Target, a glycoside hydrolase family 24 protein from Alphaproteobacteria: MIEEFQDILFPQNLGFSVSRIIERFTKVQNFLSGHEQRNTAKYHSKRKYMLGVAAKSFAELAKVTDFYEARRGPLIGFKWHDILDFKSCAIEDDISASDQKIGIYDGVVSEFQLTKTYGDAVDDEQNYIRKITKPRATSLRIAVDEVELSASHFWVDGLTGIVSILPSAGLVVDAQISAGYEFDVAVRFAGNELQVDYSSFKAGEIAQIPLIEILD

Starting design, an 89-residue minibinder: MLSGDRFTDEALAGFNDRERQVLNSLVEFSMRPVADGDDPIEVYLFLAGVVRRHTGSDEAMRLFLAFAAEYSPEVADELLRRAHERFDN

The predicted pose of the binder on its target:
Amino acid sequence: MIEEFQDILFPQNLGFSVSRIIERFTKVQNFLSGHEQRNTAKYHSKRKYMLGVAAKSFAELAKVTDFYEARRGPLIGFKWHDILDFKSCAIEDDISASDQKIGIYDGVVSEFQLTKTYGDAVDDEQNYIRKITKPRATSLRIAVDEVELSASHFWVDGLTGIVSILPSAGLVVDAQISAGYEFDVAVRFAGNELQVDYSSFKAGEIAQIPLIEILD
Amino acid sequence: MLSGDRFTDEALAGFNDRERQVLNSLVEFSMRPVADGDDPIEVYLFLAGVVRRHTGSDEAMRLFLAFAAEYSPEVADELLRRAHERFDN
């Protein structure tokens, strides 16, 4: 069976141009009274990226085309580093183990999904809570009731973002679990073509490399 | 069975890439020092449960338990006895 996702980053250090798109699925209805109604059937946003590389050697272009072929275009997902949104905190801040509330221990289940909350409402139901599935495991910090837990007491599944807290952590019922981390975005190539433009001067470009976020 | 902190390709023969990723990650995690006061058998049993839940594979869980028994031979008999009680019902 062909895997749907591979634990590999898109080639780094190629000097990308990037257009970043955040797509929402909100429906806006307007009534003759002048009143409008807004509804959504999809809770999660979807990110899209249009990358470009210019003035690259054939060897550099080959890294991209080899990567595309290895994923068979849109078939196999991979990781993308989103420099505008890659950590549990603001990009100018240092990660803290208290950055993101990810759950409360119920006395039974000691696994917690990494999430990032967008919004400043007191009630988290009024905020957007994003599922984070591709954490950088070595960056992960965990706190229990605001007290940082040693890394020996937890493990994270790098492809689901689910944190397992070992019994040795001594969690008590109603303990608040929080996390700090860096993460990557799960993406695929958006289409079945990759156009490479090149010249006899042994240089070229790929003007459009469309990536689309994979949700689940 | 191991090459450094990862399973060899021979040990992983027949396992898919997801199973290999979880197994190797947990072997690497298991080779870090255990915190003071921890029961190493219960740590191994917990991590074997993590393998089973995250892969859905009893075979992957059994490979992890074989690693734990080989890596910590002083607890191997009791580990495997407890693992049978916990997972084989």

The site is a patch of target strands around W155, with the acidic E111 and D157 toward one side and S152, L166 and S168 toward the other. The binder faces it mainly with helices 1 and 2. All structures and binding effects here are computed, not measured. Each variant is built on the parent sequence, meaning the best design so far, and compared with it.

## P33A

P33A, in binder helix 1, makes the modelled interaction stronger. The proline only grazes target S152, and the alanine lightly brushes S152 and L166. Elsewhere, binder D36 gains a hydrogen bond to target S152 and binder L47 settles against target L166, while binder D17 stops packing against target E3. Proline disrupts helical hydrogen bonding, so removing it may let nearby residues seat better. A33 joins the parent sequence.

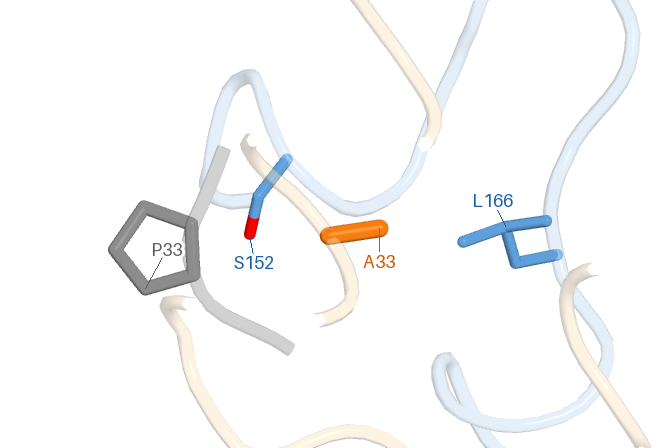
P33A near target S152 and L166, with the old binder laid onto the new pose, the old side chain gray, the new one orange and target residues blue. Only one of the repeated predictions is pictured each time, with dashes for its possible hydrogen bonds; the discussion ignores those that don't recur across predictions.

## R18K+L47M

With R18K+L47M, the modelled interaction gets much weaker. In the parent sequence, R18 on helix 1 forms a salt bridge with target D157 and leans on target L159, while L47 on helix 2 touches target L166. The variant cannot be placed reliably, so there are no new contacts to read. Lysine keeps the charge but lacks arginine's broad hydrogen-bonding tip, though either change could be responsible.

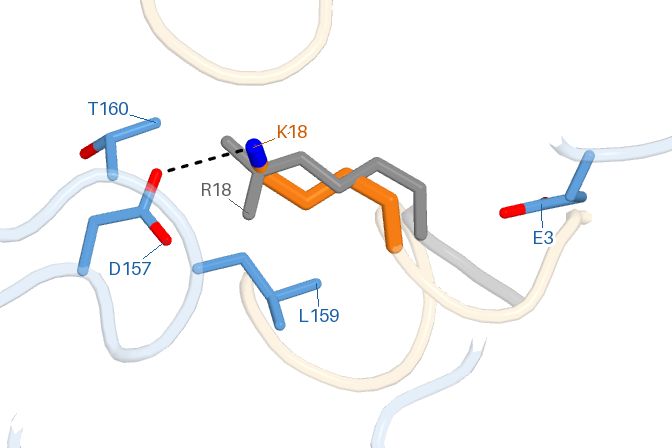
R18K with target E3, D157, L159 and T160.

## Q21S+S25A

Q21S+S25A weakens the modelled interaction and is dropped. Both changes shorten helix 1 side chains. Binder S21 no longer reaches target L159, and A25 still touches target W155 but lacks the hydroxyl that hydrogen-bonds to it. Binder V22 also loses contact with W155. Any of these losses could contribute.

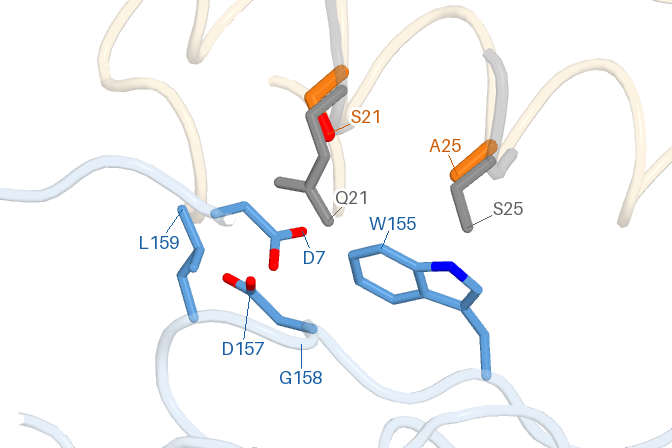
Q21S+S25A near target D7, W155, D157 and L159.

## D36L+F46W

D36L+F46W leaves the modelled interaction about the same, and the parent sequence stays. On helix 1, L36 gives up the hydrogen bond to target S152 but rests against S152 and H153. On helix 2, W46 keeps target L166 and P167 while losing S164 and I165, and binder S25, D38 and L47 lose contacts too. The contacts don't explain why this costs so little.

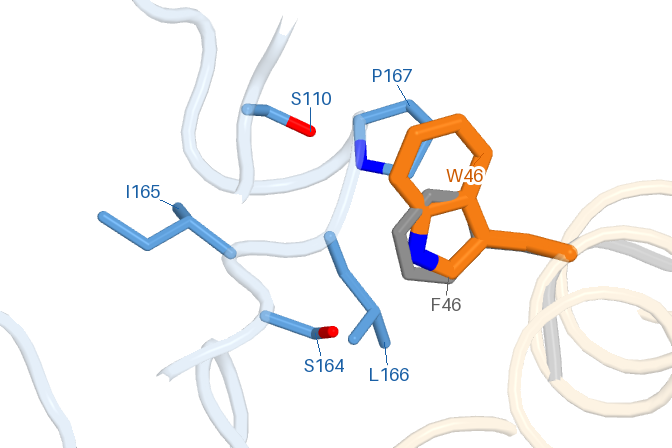
F46W with target S110 and S164 through P167.

## A33G+H54Y

The modelled interaction gets weaker with A33G+H54Y. Binder H54, on helix 2, hydrogen-bonds to target E111 and D157 while lying against W155, D157 and I162. Tyrosine keeps all of this except the D157 bond. G33 loses alanine's light contacts and may loosen the helix. Binder D36 and D38 lose their bonds to target S152 and S168, and binder V22 leaves W155, although V34 now meets S152. The cost cannot be assigned to either change alone, and neither is kept.

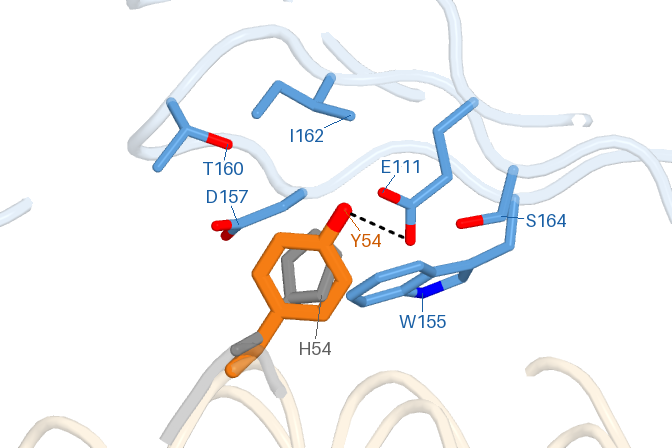
H54Y among target E111, W155, D157 and I162.

## E74D

After E74D, the modelled interaction is essentially unchanged. This helix 4 position makes no lasting contact with the target as either residue, and the charge is conserved, which fits a neutral result. The parent sequence retains E74.

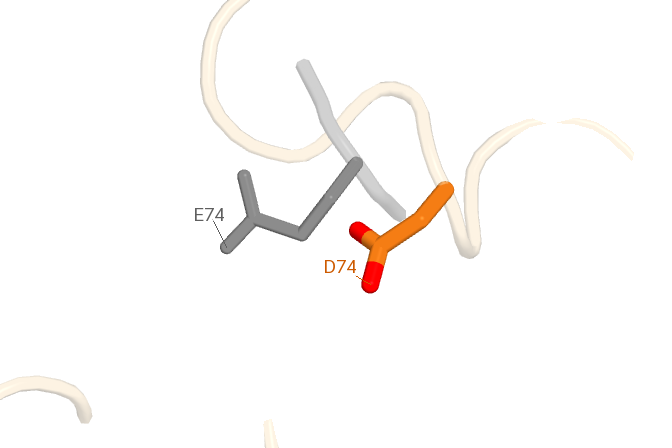
E74D, with no target residue close enough to draw.

## N24Q+F46Y

N24Q+F46Y strengthens the modelled interaction. Binder Y46 preserves the ring's packing along target S164 through P167 and adds hydrogen bonds to target S110 and the I165 backbone. Position 24, on helix 1, has no stable target contact before or after. The new hydroxyl offers a plausible explanation, but no variant separates the changes. Both are carried forward.

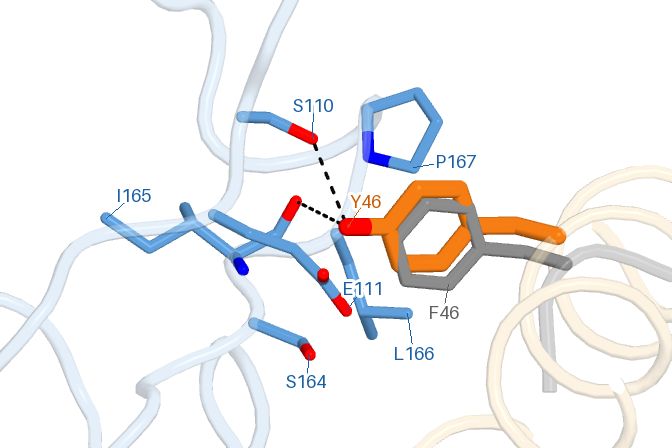
F46Y with target S110, E111 and S164 through P167.

## R18V

R18V makes the modelled interaction much weaker. Valine still touches target L159, but this short, uncharged side chain cannot form the salt bridge with target D157. With nothing else changed, the result suggests that hydrophobic contact here is a poor substitute for the charge pair.

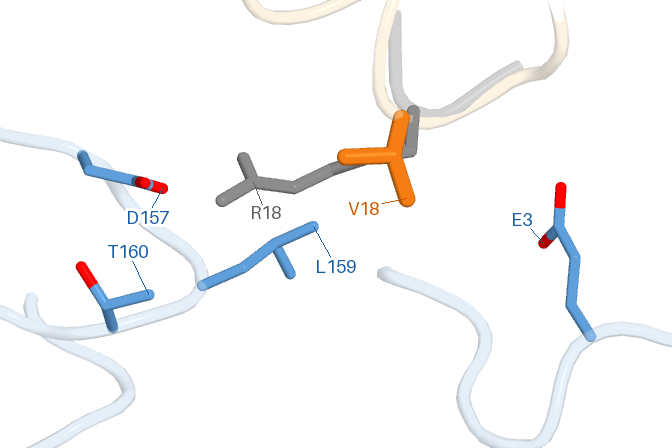
R18V beside target E3, D157, L159 and T160.

## R18Y

With R18Y, the modelled interaction gets weaker, so R18 stays. Tyrosine hydrogen-bonds to target D157, lies against D157 and L159, and makes a backbone hydrogen bond with target E3. Reaching D157 may be why it loses less than valine, but a neutral donor apparently cannot match arginine.

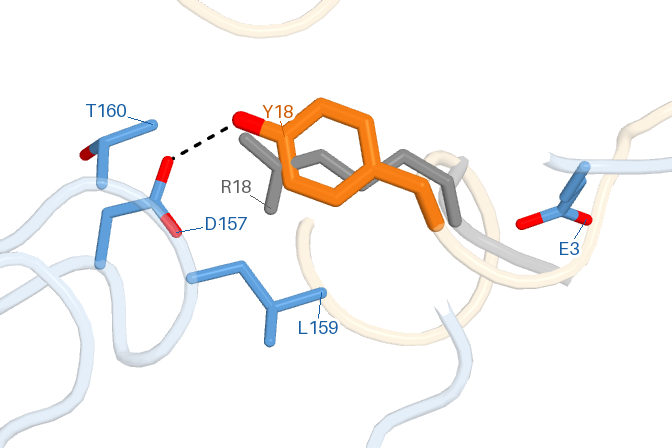
R18Y beside target E3, D157, L159 and T160.

## L47V+R53Y

L47V+R53Y, both on helix 2, sharply weakens the modelled interaction. The shorter V47 no longer reaches target L166, and Y53 trades a salt bridge with target E111 for a glancing touch on I162. Binder H54 also loses its bond to E111, and binder D17 its backbone bond to target E3. Leaving E111 without these partners is probably costly, though the lost leucine packing may matter too. Neither change is kept.

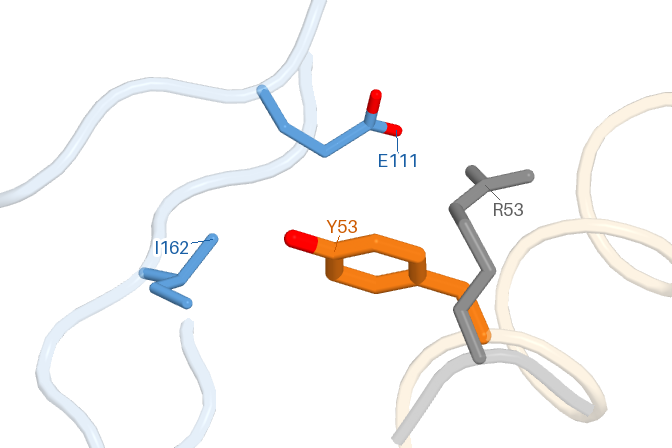
R53Y with target E111 and I162.

## S25Y+H54M

The modelled interaction is far weaker for S25Y+H54M, and the pair is discarded. No dependable pose emerges, so only the old contacts offer clues. Binder S25 sits against target W155, where tyrosine may not fit, and methionine cannot reproduce the bonds from binder H54 to target E111 and D157.

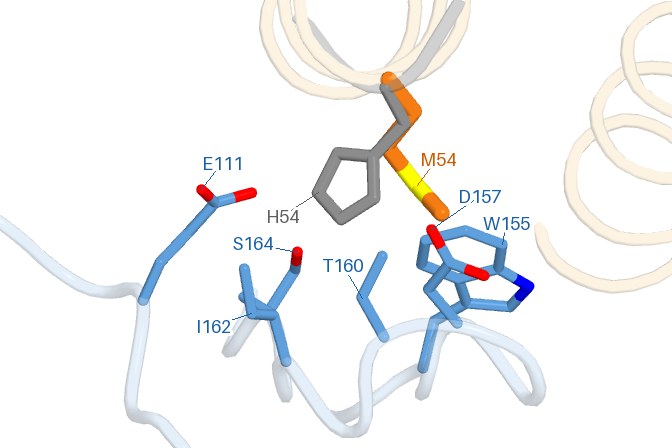
H54M, with the variant laid onto the earlier design's pose, among target E111, W155, D157 and I162.

## A33I

A33I gives a weaker modelled interaction. Isoleucine sits more firmly against target S152, and binder Q21 gains contact with target L159. However, binder D36 loses its bond to S152, F29 its contact with target H153, and D17 its backbone bond to target E3. A bulky, beta-branched residue may disturb its neighbours, whereas alanine is small and favors a helix. A33 remains.

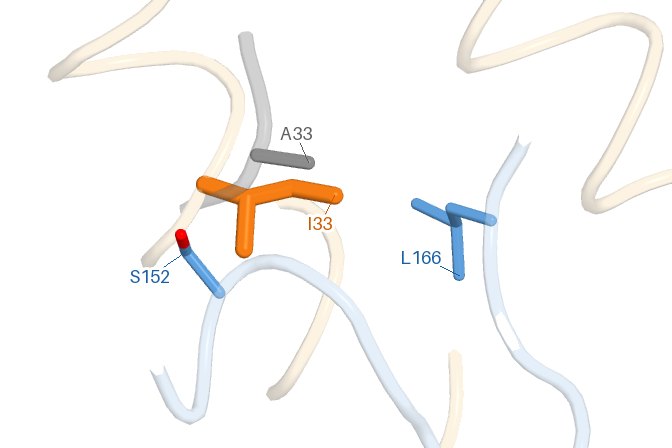
A33I next to target S152 and L166.

## D38Q

The modelled interaction gets stronger with D38Q, in the loop after binder helix 1. Aspartate hydrogen-bonds only to target S168. Glutamine keeps that partner, adds bonds to target H153 and the S152 backbone, and rests against H153 and S168. Its longer reach and an amide that both donates and accepts hydrogen bonds probably suit this polar edge. Q38 enters the parent sequence.

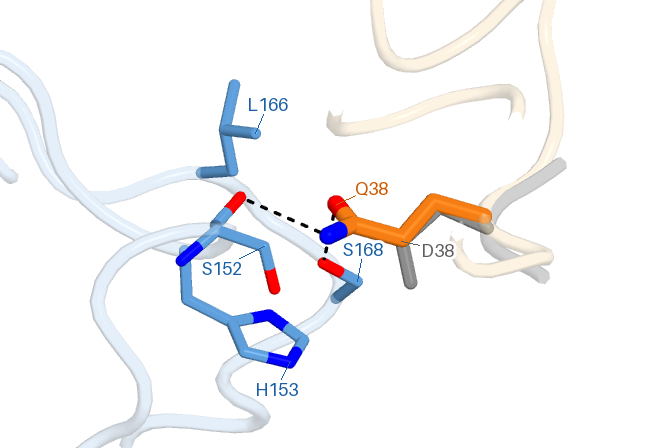
D38Q with target S152, H153, L166 and S168.

## R18T

R18T greatly weakens the modelled interaction. Threonine hydrogen-bonds to target E3 through its backbone and side chain, but loses target D157 and L159. New contacts from binder V22 to target W155 and binder Q38 to target S152 do not compensate, again pointing to the salt bridge.

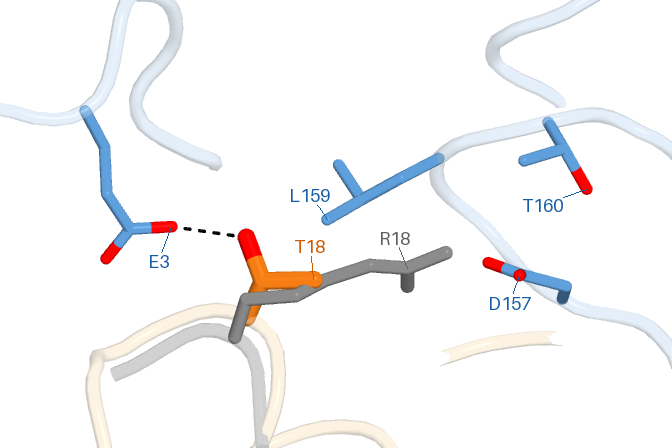
R18T beside target E3, D157, L159 and T160.

## L26R

With L26R, on helix 1, the modelled interaction becomes much weaker. Leucine lies against target W155, and the arginine variant has no reliable placement. A long, charged side chain is probably hard to accommodate in this hydrophobic contact, and L26 is retained.

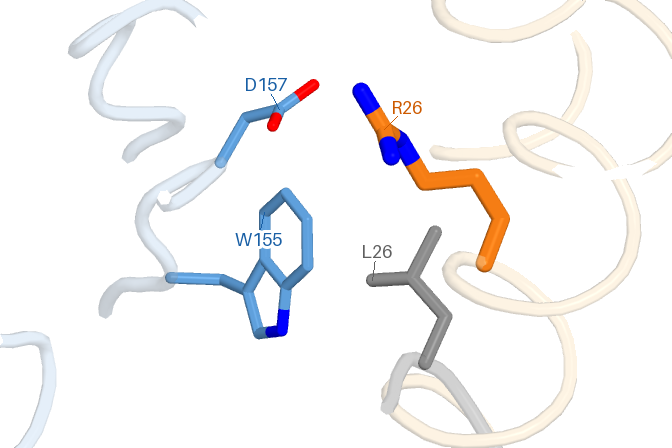
L26R near target W155 and D157.

## What the predictions favor

The best design carries P33A+N24Q+F46Y+D38Q. Its interface is confidently predicted, and its modelled interaction is much stronger than the starting design's.

Final sequence: MLSGDRFTDEALAGFNDRERQVLQSLVEFSMRAVADGQDPIEVYLYLAGVVRRHTGSDEAMRLFLAFAAEYSPEVADELLRRAHERFDN

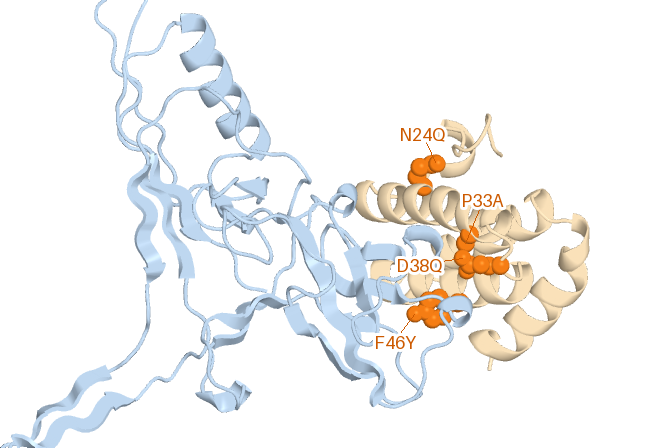
The whole final complex, with the target pale blue, the binder pale orange and side chains that differ from the start as orange spheres.

The predictions favor a binder that covers target W155 with hydrophobic side chains, here L26, F29 and V50, alongside a small hydrogen-bonding S25 and with L47 against target L166. The target's acids want charged or polar partners: binder R18 for D157, binder R53 for E111, and binder H54 between them. Evidence is clearest for R18 and L26, which are changed alone. S25, L47, R53 and H54 change only in pairs, and the case for F29 and V50 rests on contacts.

Around that core, the predictions favor alanine at binder position 33, glutamine at 38 and probably tyrosine at 46. They argue against proline or branched bulk at 33, arginine at 26, and giving up the salt bridge at 18, even in exchange for new contacts nearby.